Changing a nanobody against an archaeal MoaD family protein

The target is a MoaD family protein from Archaea: MTSIVFRTFGNISAITKQNQMSMEFEGCTAEDFLNKLIEEFGEDMKKILFPGGSLSDLIFILINGRNIEGLEGLETKIKDGDTVSVLPMTAGG

The starting nanobody, numbered sequentially along its chain, is: DVQLQESGGGLVQAGGSLRLSCAASGSISDDAAFGWWRQAPGKEREFVARILRTGRTVLADSVKGRFTISIDSAENTLALQMNRLKPEDTAVYYCFAAQEGLYWGQGTQVTVSS

Computed backbone of the complex, before any changes:
């Protein structure tokens, strides 16, 4: 179990009903965390994150402020106590 | 906080080129992503392009092969080179930055006449 602080923005916050929450998930990668989000929040979360079956180009994922696209992408390791932010770049802001 | 200032918009004939610039100031993260969205009259904002400070880019299908996005990381200045412009490219172009939060510029008008 990896324990993290999940920060939400935009339409992700509308699904979670919170701007920040503690979460635990099995595994250690960004992909494992995103799979947990889909498990917890269902199809609405999946459509935002994986609209075509792969991670949307309109989603930024930060681990302690570091963008995973500058690290190992979805294989980037997450540690206990990390802060993970998911930023949807929707037209509505 | 991050502040963004666009420039370079204007009127151009179809087939022509424009270069948009965006100066970013304030507390800029080394991991910030930058990019451009556009909004045509009566339409929703549309993603155009983004770039990481590492130089990795993503462009919308509608502009691939015509637009190039670049960033001067030392100057925190973003550019969008727009070639072979079409009337359909007419829009207000907004610079954005994504780090712990989303930040938008005020927009610059691009008008492509036929």
């Amino acid at each position: 179990m990896t324990s993290i602080v999940f920060r939400t923005f935009g339409n992700i916050s509308a699904i979670t009903k919170q701007n920040q929450m503690s979460m635990e998930f099995e595994g250690c990668t960004a992909e494992d965390f995103l799979n947990k989000l889909i498990e917890e929040f269902g199809e609405d979360m999946k459509k935002i994150l994986f609209p075509g079956g792969s991670l949307s180009d309109l989603i930024f994922i930060l681990i302690n402020g570091r963008n995973i696209e500058g690290l190992e992408g979805l294989e980037t390791k997450i540690k206990d106590g990390d802060t993970v932010s998911v930023l949807p770049m929707t037209a509505g802001g | 906080d991050v502040q963004l200032q666009e420039s370079g918009g204007g009127l151009v004939q179809a087939g022509g080129s424009l270069r948009l610039s965006c100066a970013a100031s304030g507390s800029i993260s080394d991991d910030a992503a930058f990019g451009w969205w556009r909004q045509a009259p009566g339409k929703e904002r549309e993603f155009v392009a983004r770039i990481l400070r590492t130089g990795r880019t993503v462009l919308a299908d509608s502009v691939k092969g015509r637009f190039t996005i670049s960033i001067d990381s030392a100057e925190n200045t973003l550019a969008l080179q727009m070639n072979r412009l079409k009337p359909e490219d007419t829009a207000v172009y907004y610079c954005f930055a994504a780090q712990e939060g989303l930040y938008w510029g005020q927009g610059t008008q691009v008008t492509v006449s036929s």

All structures and shifts in binding here are predictions, not measurements.

The first round makes p.Ala98Phe in the binder's CDR3, where the alanine rests against target Phe60. The variant is predicted to be a weaker binder than its parent, the starting design, and is dropped. It cannot be placed reliably on the target, so its contacts are unknown. A phenyl ring may simply be too large for a space that suits a methyl group.

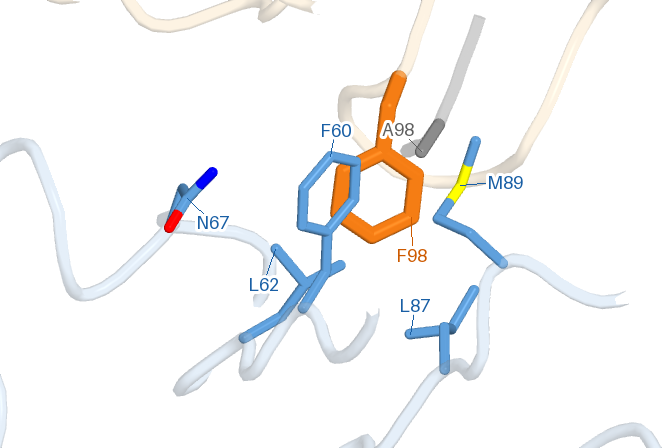
The p.Ala98Phe site, with the old side chain gray, the new one orange, and target residues including Phe60, Leu62 and Met89 blue. These views use one predicted model apiece and draw its polar contacts as dashes; the discussion ignores those that don't recur across predictions.

Next comes p.Leu52Ile in CDR2, where the leucine lies against target Glu69. Prediction places it above the parent, and it becomes the new parent. Isoleucine keeps the Glu69 contact, while binder Asp31 gains a hydrogen bond to the backbone of target Asn67. Branching closer to the backbone may settle the neighboring loops while keeping this position hydrophobic.

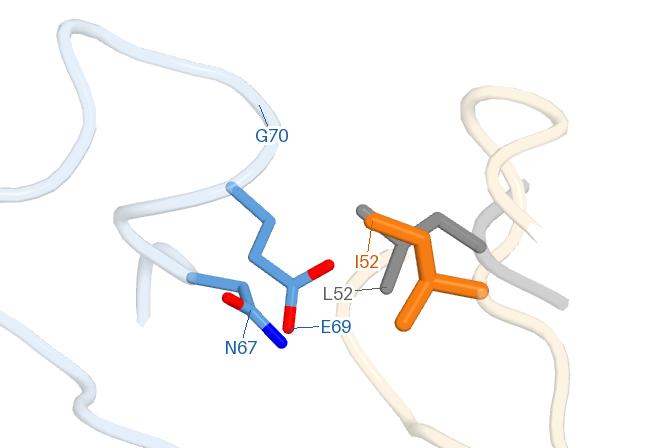
The p.Leu52Ile site with target Asn67, Glu69 and Gly70.

In CDR3, p.Leu102Ile alters a leucine that touches target Phe9, Leu87, Pro88 and Met89. For predicted binding the change is detrimental, and the parent stays. Isoleucine retains only Leu87, which suggests that in this parent leucine's shape reaches more of the hydrophobic patch.

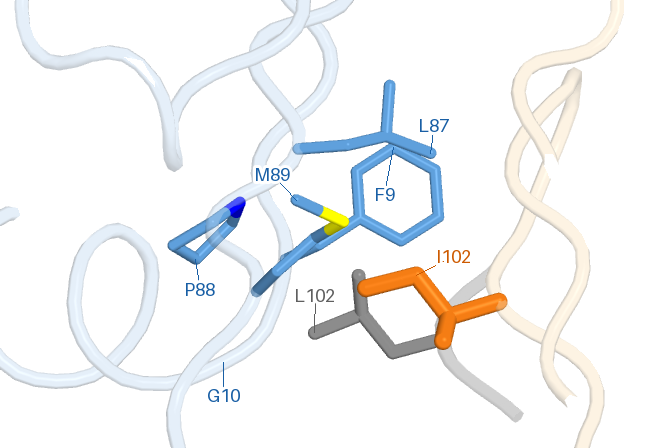
The p.Leu102Ile site with target Phe9, Leu87, Pro88 and Met89.

One residue earlier, p.Gly101Asp replaces a glycine that only grazes target Phe9 and Leu87. This variant is expected to bind far more weakly than the parent and is discarded. Aspartate makes no closer contact, and three links disappear: the hydrogen bonds from binder Asp31 and Arg50 to the target backbone at Asn67 and Asp57, and the salt bridge from binder Glu100 to target Arg7. The loop may need glycine's flexibility, or a charge may be poorly tolerated beside hydrophobic residues.

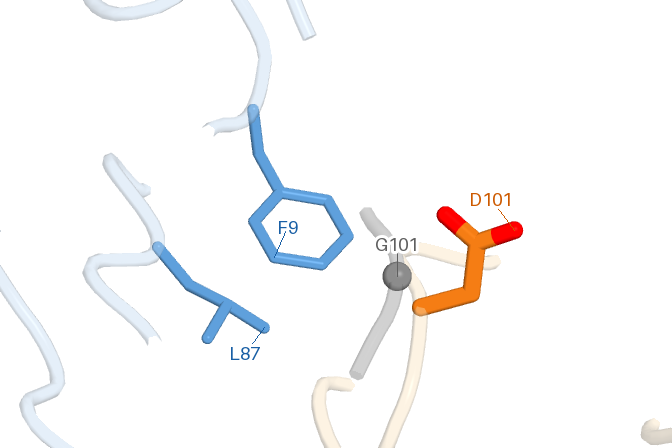
The p.Gly101Asp site with target Phe9 and Leu87.

Also in CDR3, p.Phe96Leu removes a ring that sits against target Met89. The computed result falls below the parent, so the change is not kept. Leucine still touches Met89 and binder Trp104 picks up target Ala91, but binder Leu102 loses target Phe9 and Leu87. The smaller hydrocarbon probably lets the loop shift without offering enough in return.

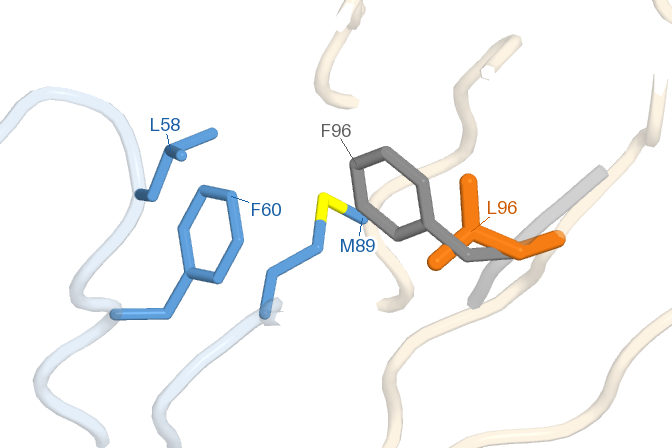
The p.Phe96Leu site with target Leu58, Phe60 and Met89.

The next round, p.Val58Ile, lengthens a CDR2 side chain that leans on target Asp57. The modelled effect on binding is detrimental, and valine stays. Isoleucine touches the same residue, so the contacts do not explain the loss.

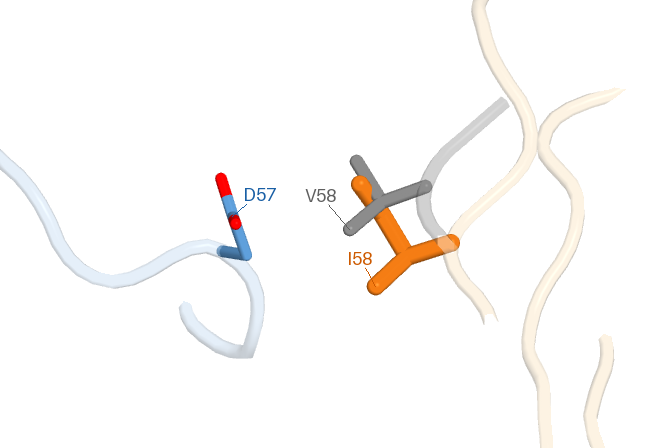
The p.Val58Ile site with target Asp57.

With p.Phe96Gln, an amide replaces the binder's ring beside target Met89. The variant is a stronger predicted binder and takes over as parent. Glutamine keeps the Met89 contact and hydrogen bonds to the backbone of target Thr90, which neither a phenylalanine nor a leucine side chain can do. That bond is a plausible source of the gain, although other contacts move too. Binder Arg50, Ile52 and Glu100 now reach target Met89, Phe60 and Phe9 respectively, while Glu100 lets go of target Leu62 and Ser85, and binder Leu102 slips from target Phe9.

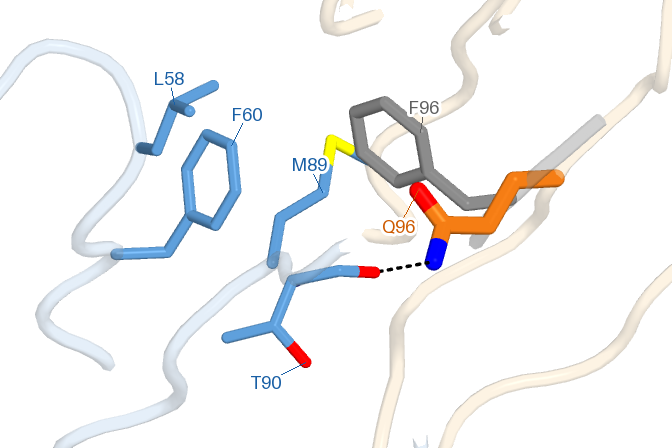
The p.Phe96Gln site with target Phe60, Met89 and Thr90.

The change p.Glu100Thr shortens and neutralizes the CDR3 residue now lying against target Phe9. Prediction puts it below the parent, which is retained. Threonine keeps Phe9, and binder Trp37, Ala98 and Leu102 gain contacts with target Leu58, Met89 and Thr90, while binder Asp31 stops packing against target Asn67. The cost may lie in reach and charge, since glutamate pairs with target Arg7 in earlier models and threonine cannot form a salt bridge.

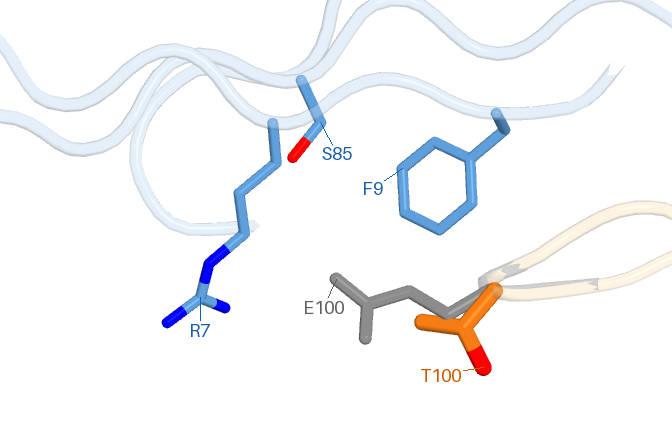
The p.Glu100Thr site with target Arg7, Phe9 and Ser85.

Back in CDR2, p.Val58Pro replaces the valine against target Asp57. For predicted binding it is about neutral, and the parent stands. Proline holds that contact, and binder Arg56 gains a salt bridge with target Glu69. Taken with the isoleucine result, this suggests that a compact side chain suits the position.

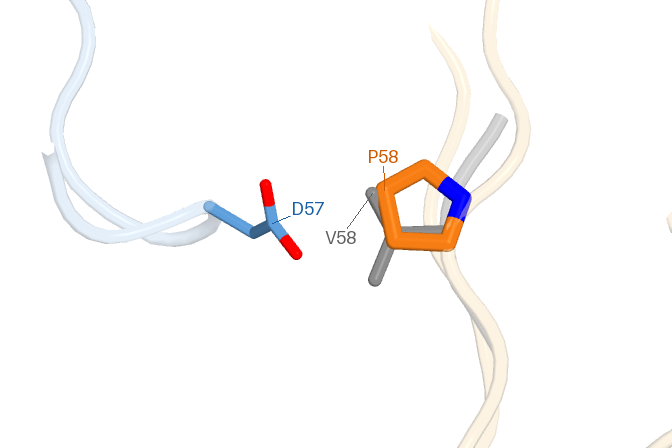
The p.Val58Pro site with target Asp57.

In the same loop, p.Ile52Asn puts a polar group where isoleucine touches target Phe60 and Glu69. The variant is computed to be a far weaker binder and is set aside. Asparagine hydrogen bonds to Glu69, and binder Ala98 reaches target Met89, but the packing at position 52 is gone. A hydrogen bond that must compete with water probably cannot repay the loss of hydrophobic cover on Phe60.

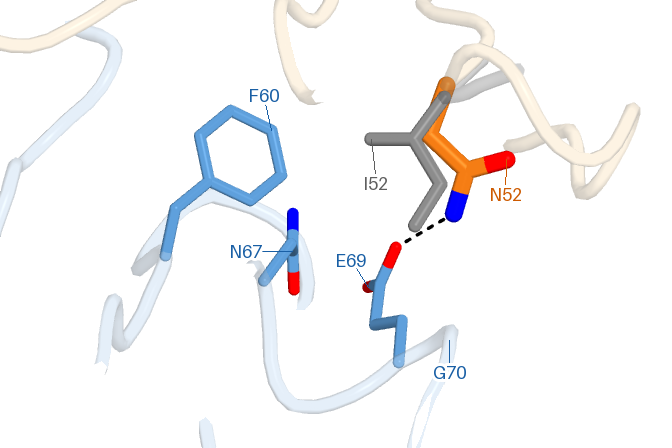
The p.Ile52Asn site with target Phe60, Asn67 and Glu69.

Next, p.Arg56Phe replaces a CDR2 arginine that forms a salt bridge with target Asp57 in this parent. Its predicted binding is below the parent's, so arginine stays. The ring only brushes target Glu69, and binder Asp31 loses its packing against target Asn67. An uncharged aromatic group is likely a poor partner for this acidic area.

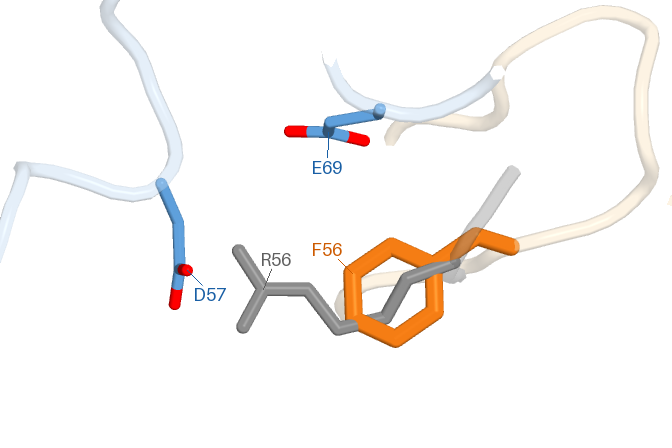
The p.Arg56Phe site with target Asp57 and Glu69.

In CDR1, p.Phe34Leu trims a residue that has only marginal contact with target Met89. The change is predicted to be beneficial and is carried forward. Leucine is just as peripheral, but binder Asp31 and Arg56 gain hydrogen bonds from their backbones to target Asn67 and Glu69, and binder Trp37 meets target Leu58. The effect is probably indirect, with repacking inside the nanobody adjusting how its loops sit.

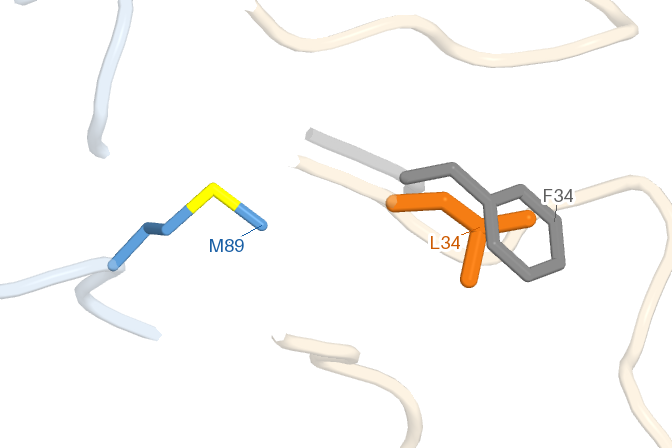
The p.Phe34Leu site with target Met89.

The following round makes p.Arg50Asn in CDR2. The arginine lies across target Phe60 and Met89, forms a salt bridge with Glu69 and hydrogen bonds to the Asp57 backbone. The variant is expected to be a much weaker binder, and the parent is kept. Asparagine preserves the Asp57 bond and the Met89 contact but loses Phe60 and Glu69. Binder Arg56 also loses its packing and backbone bond with Glu69, although binder Ala33 gains target Met89. Arginine's length and charge together seem to link the hydrophobic and acidic parts of the site.

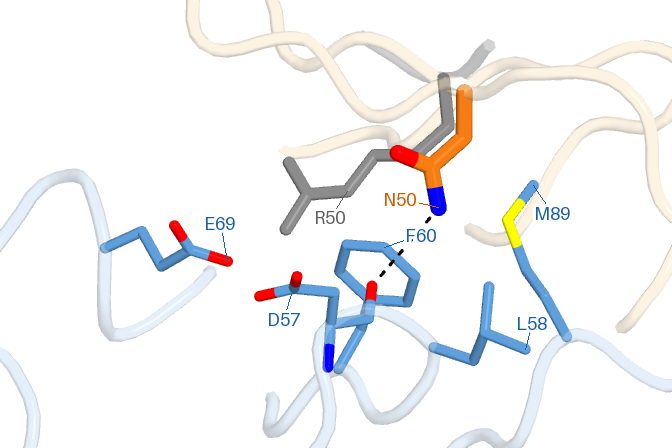
The p.Arg50Asn site with target Asp57, Phe60, Glu69 and Met89.

With p.Leu34Ile, the CDR1 leucine at the fringe of target Met89 becomes its isomer. Prediction places it roughly level with the parent, so leucine remains. The contact is still marginal, suggesting that either aliphatic shape serves in place of the larger ring.

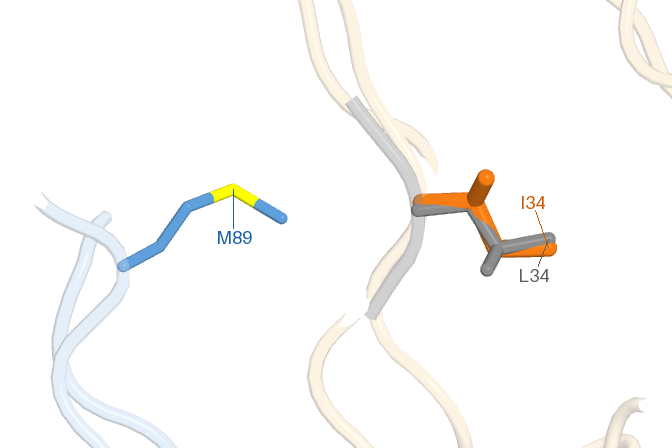
The p.Leu34Ile site with target Met89.

The change p.Leu102Ile now returns in a parent whose leucine only skims target Phe9, Gly10, Leu87 and Pro88. Its modelled effect is about neutral, and it is not adopted. Isoleucine skims Pro88 alone. The same change was costly when leucine packed closely, so there is probably less to lose here: the effect of a change depends on its parent.

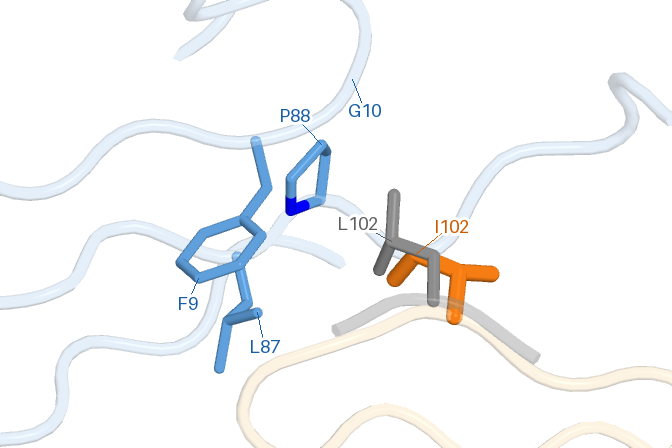
The p.Leu102Ile site with target Phe9, Gly10, Leu87 and Pro88.

In CDR1, p.Ala33Leu enlarges a residue that sits against target Phe60. The variant is a weaker predicted binder and is dropped. Leucine touches target Phe60 and Met89, as binder Ala98 now does, but binder Arg50 and Ile52 lose Phe60 and binder Trp37 loses target Leu58. The added bulk appears to make its contacts by displacing better-placed neighbors.

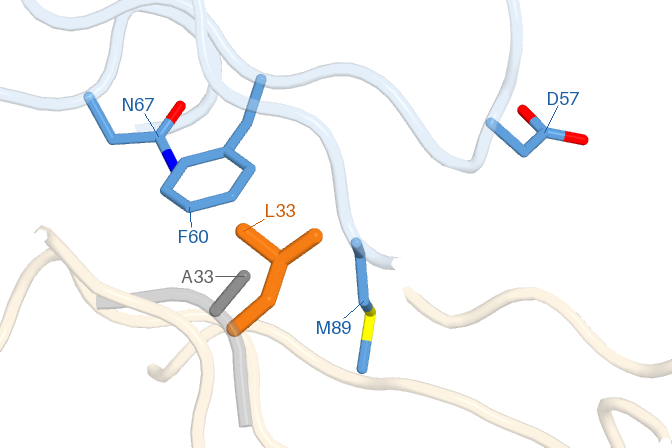
The p.Ala33Leu site with target Phe60, Asn67 and Met89.

The best design overall is p.Phe34Leu/p.Leu52Ile/p.Phe96Gln, which has a confidently modelled interface and is predicted to bind far better than the start. Its sequence is: DVQLQESGGGLVQAGGSLRLSCAASGSISDDAALGWWRQAPGKEREFVARIIRTGRTVLADSVKGRFTISIDSAENTLALQMNRLKPEDTAVYYCQAAQEGLYWGQGTQVTVSS

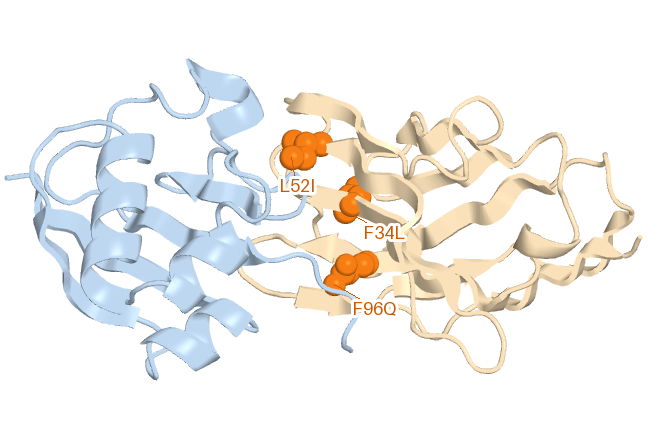
The whole final complex, with the target pale blue, the binder pale orange and the side chains of p.Phe34Leu/p.Leu52Ile/p.Phe96Gln as orange spheres.

The predictions favor a binder that covers target Phe60 and Met89 without crowding them. That means small residues at binder positions 33 and 98, hydrophobic isoleucine at 52, and glutamine at 96, which both packs against Met89 and bonds to the target's Thr90 backbone. Target Asp57 and Glu69 are best met by long, positive arginines at binder positions 50 and 56, with compact valine or proline at 58. Leucine or isoleucine at 34 seems to help indirectly.

Around this center, the final model pairs binder Asp31 and Glu100 with target Arg66 and Arg7. Framework residues Trp37, Arg45, Phe47 and Trp104 between them hold target Leu58 and the tail from Met89 to Gly92, though neither they nor Asp31 are varied here. The predictions argue against bulk at binder positions 33 and 98, aspartate in place of Gly101, and giving up the charged side chains at 50, 56 and 100. They also disfavor trading the packing at 52 for a hydrogen bond, since the polar change that helps, at 96, keeps its packing as well.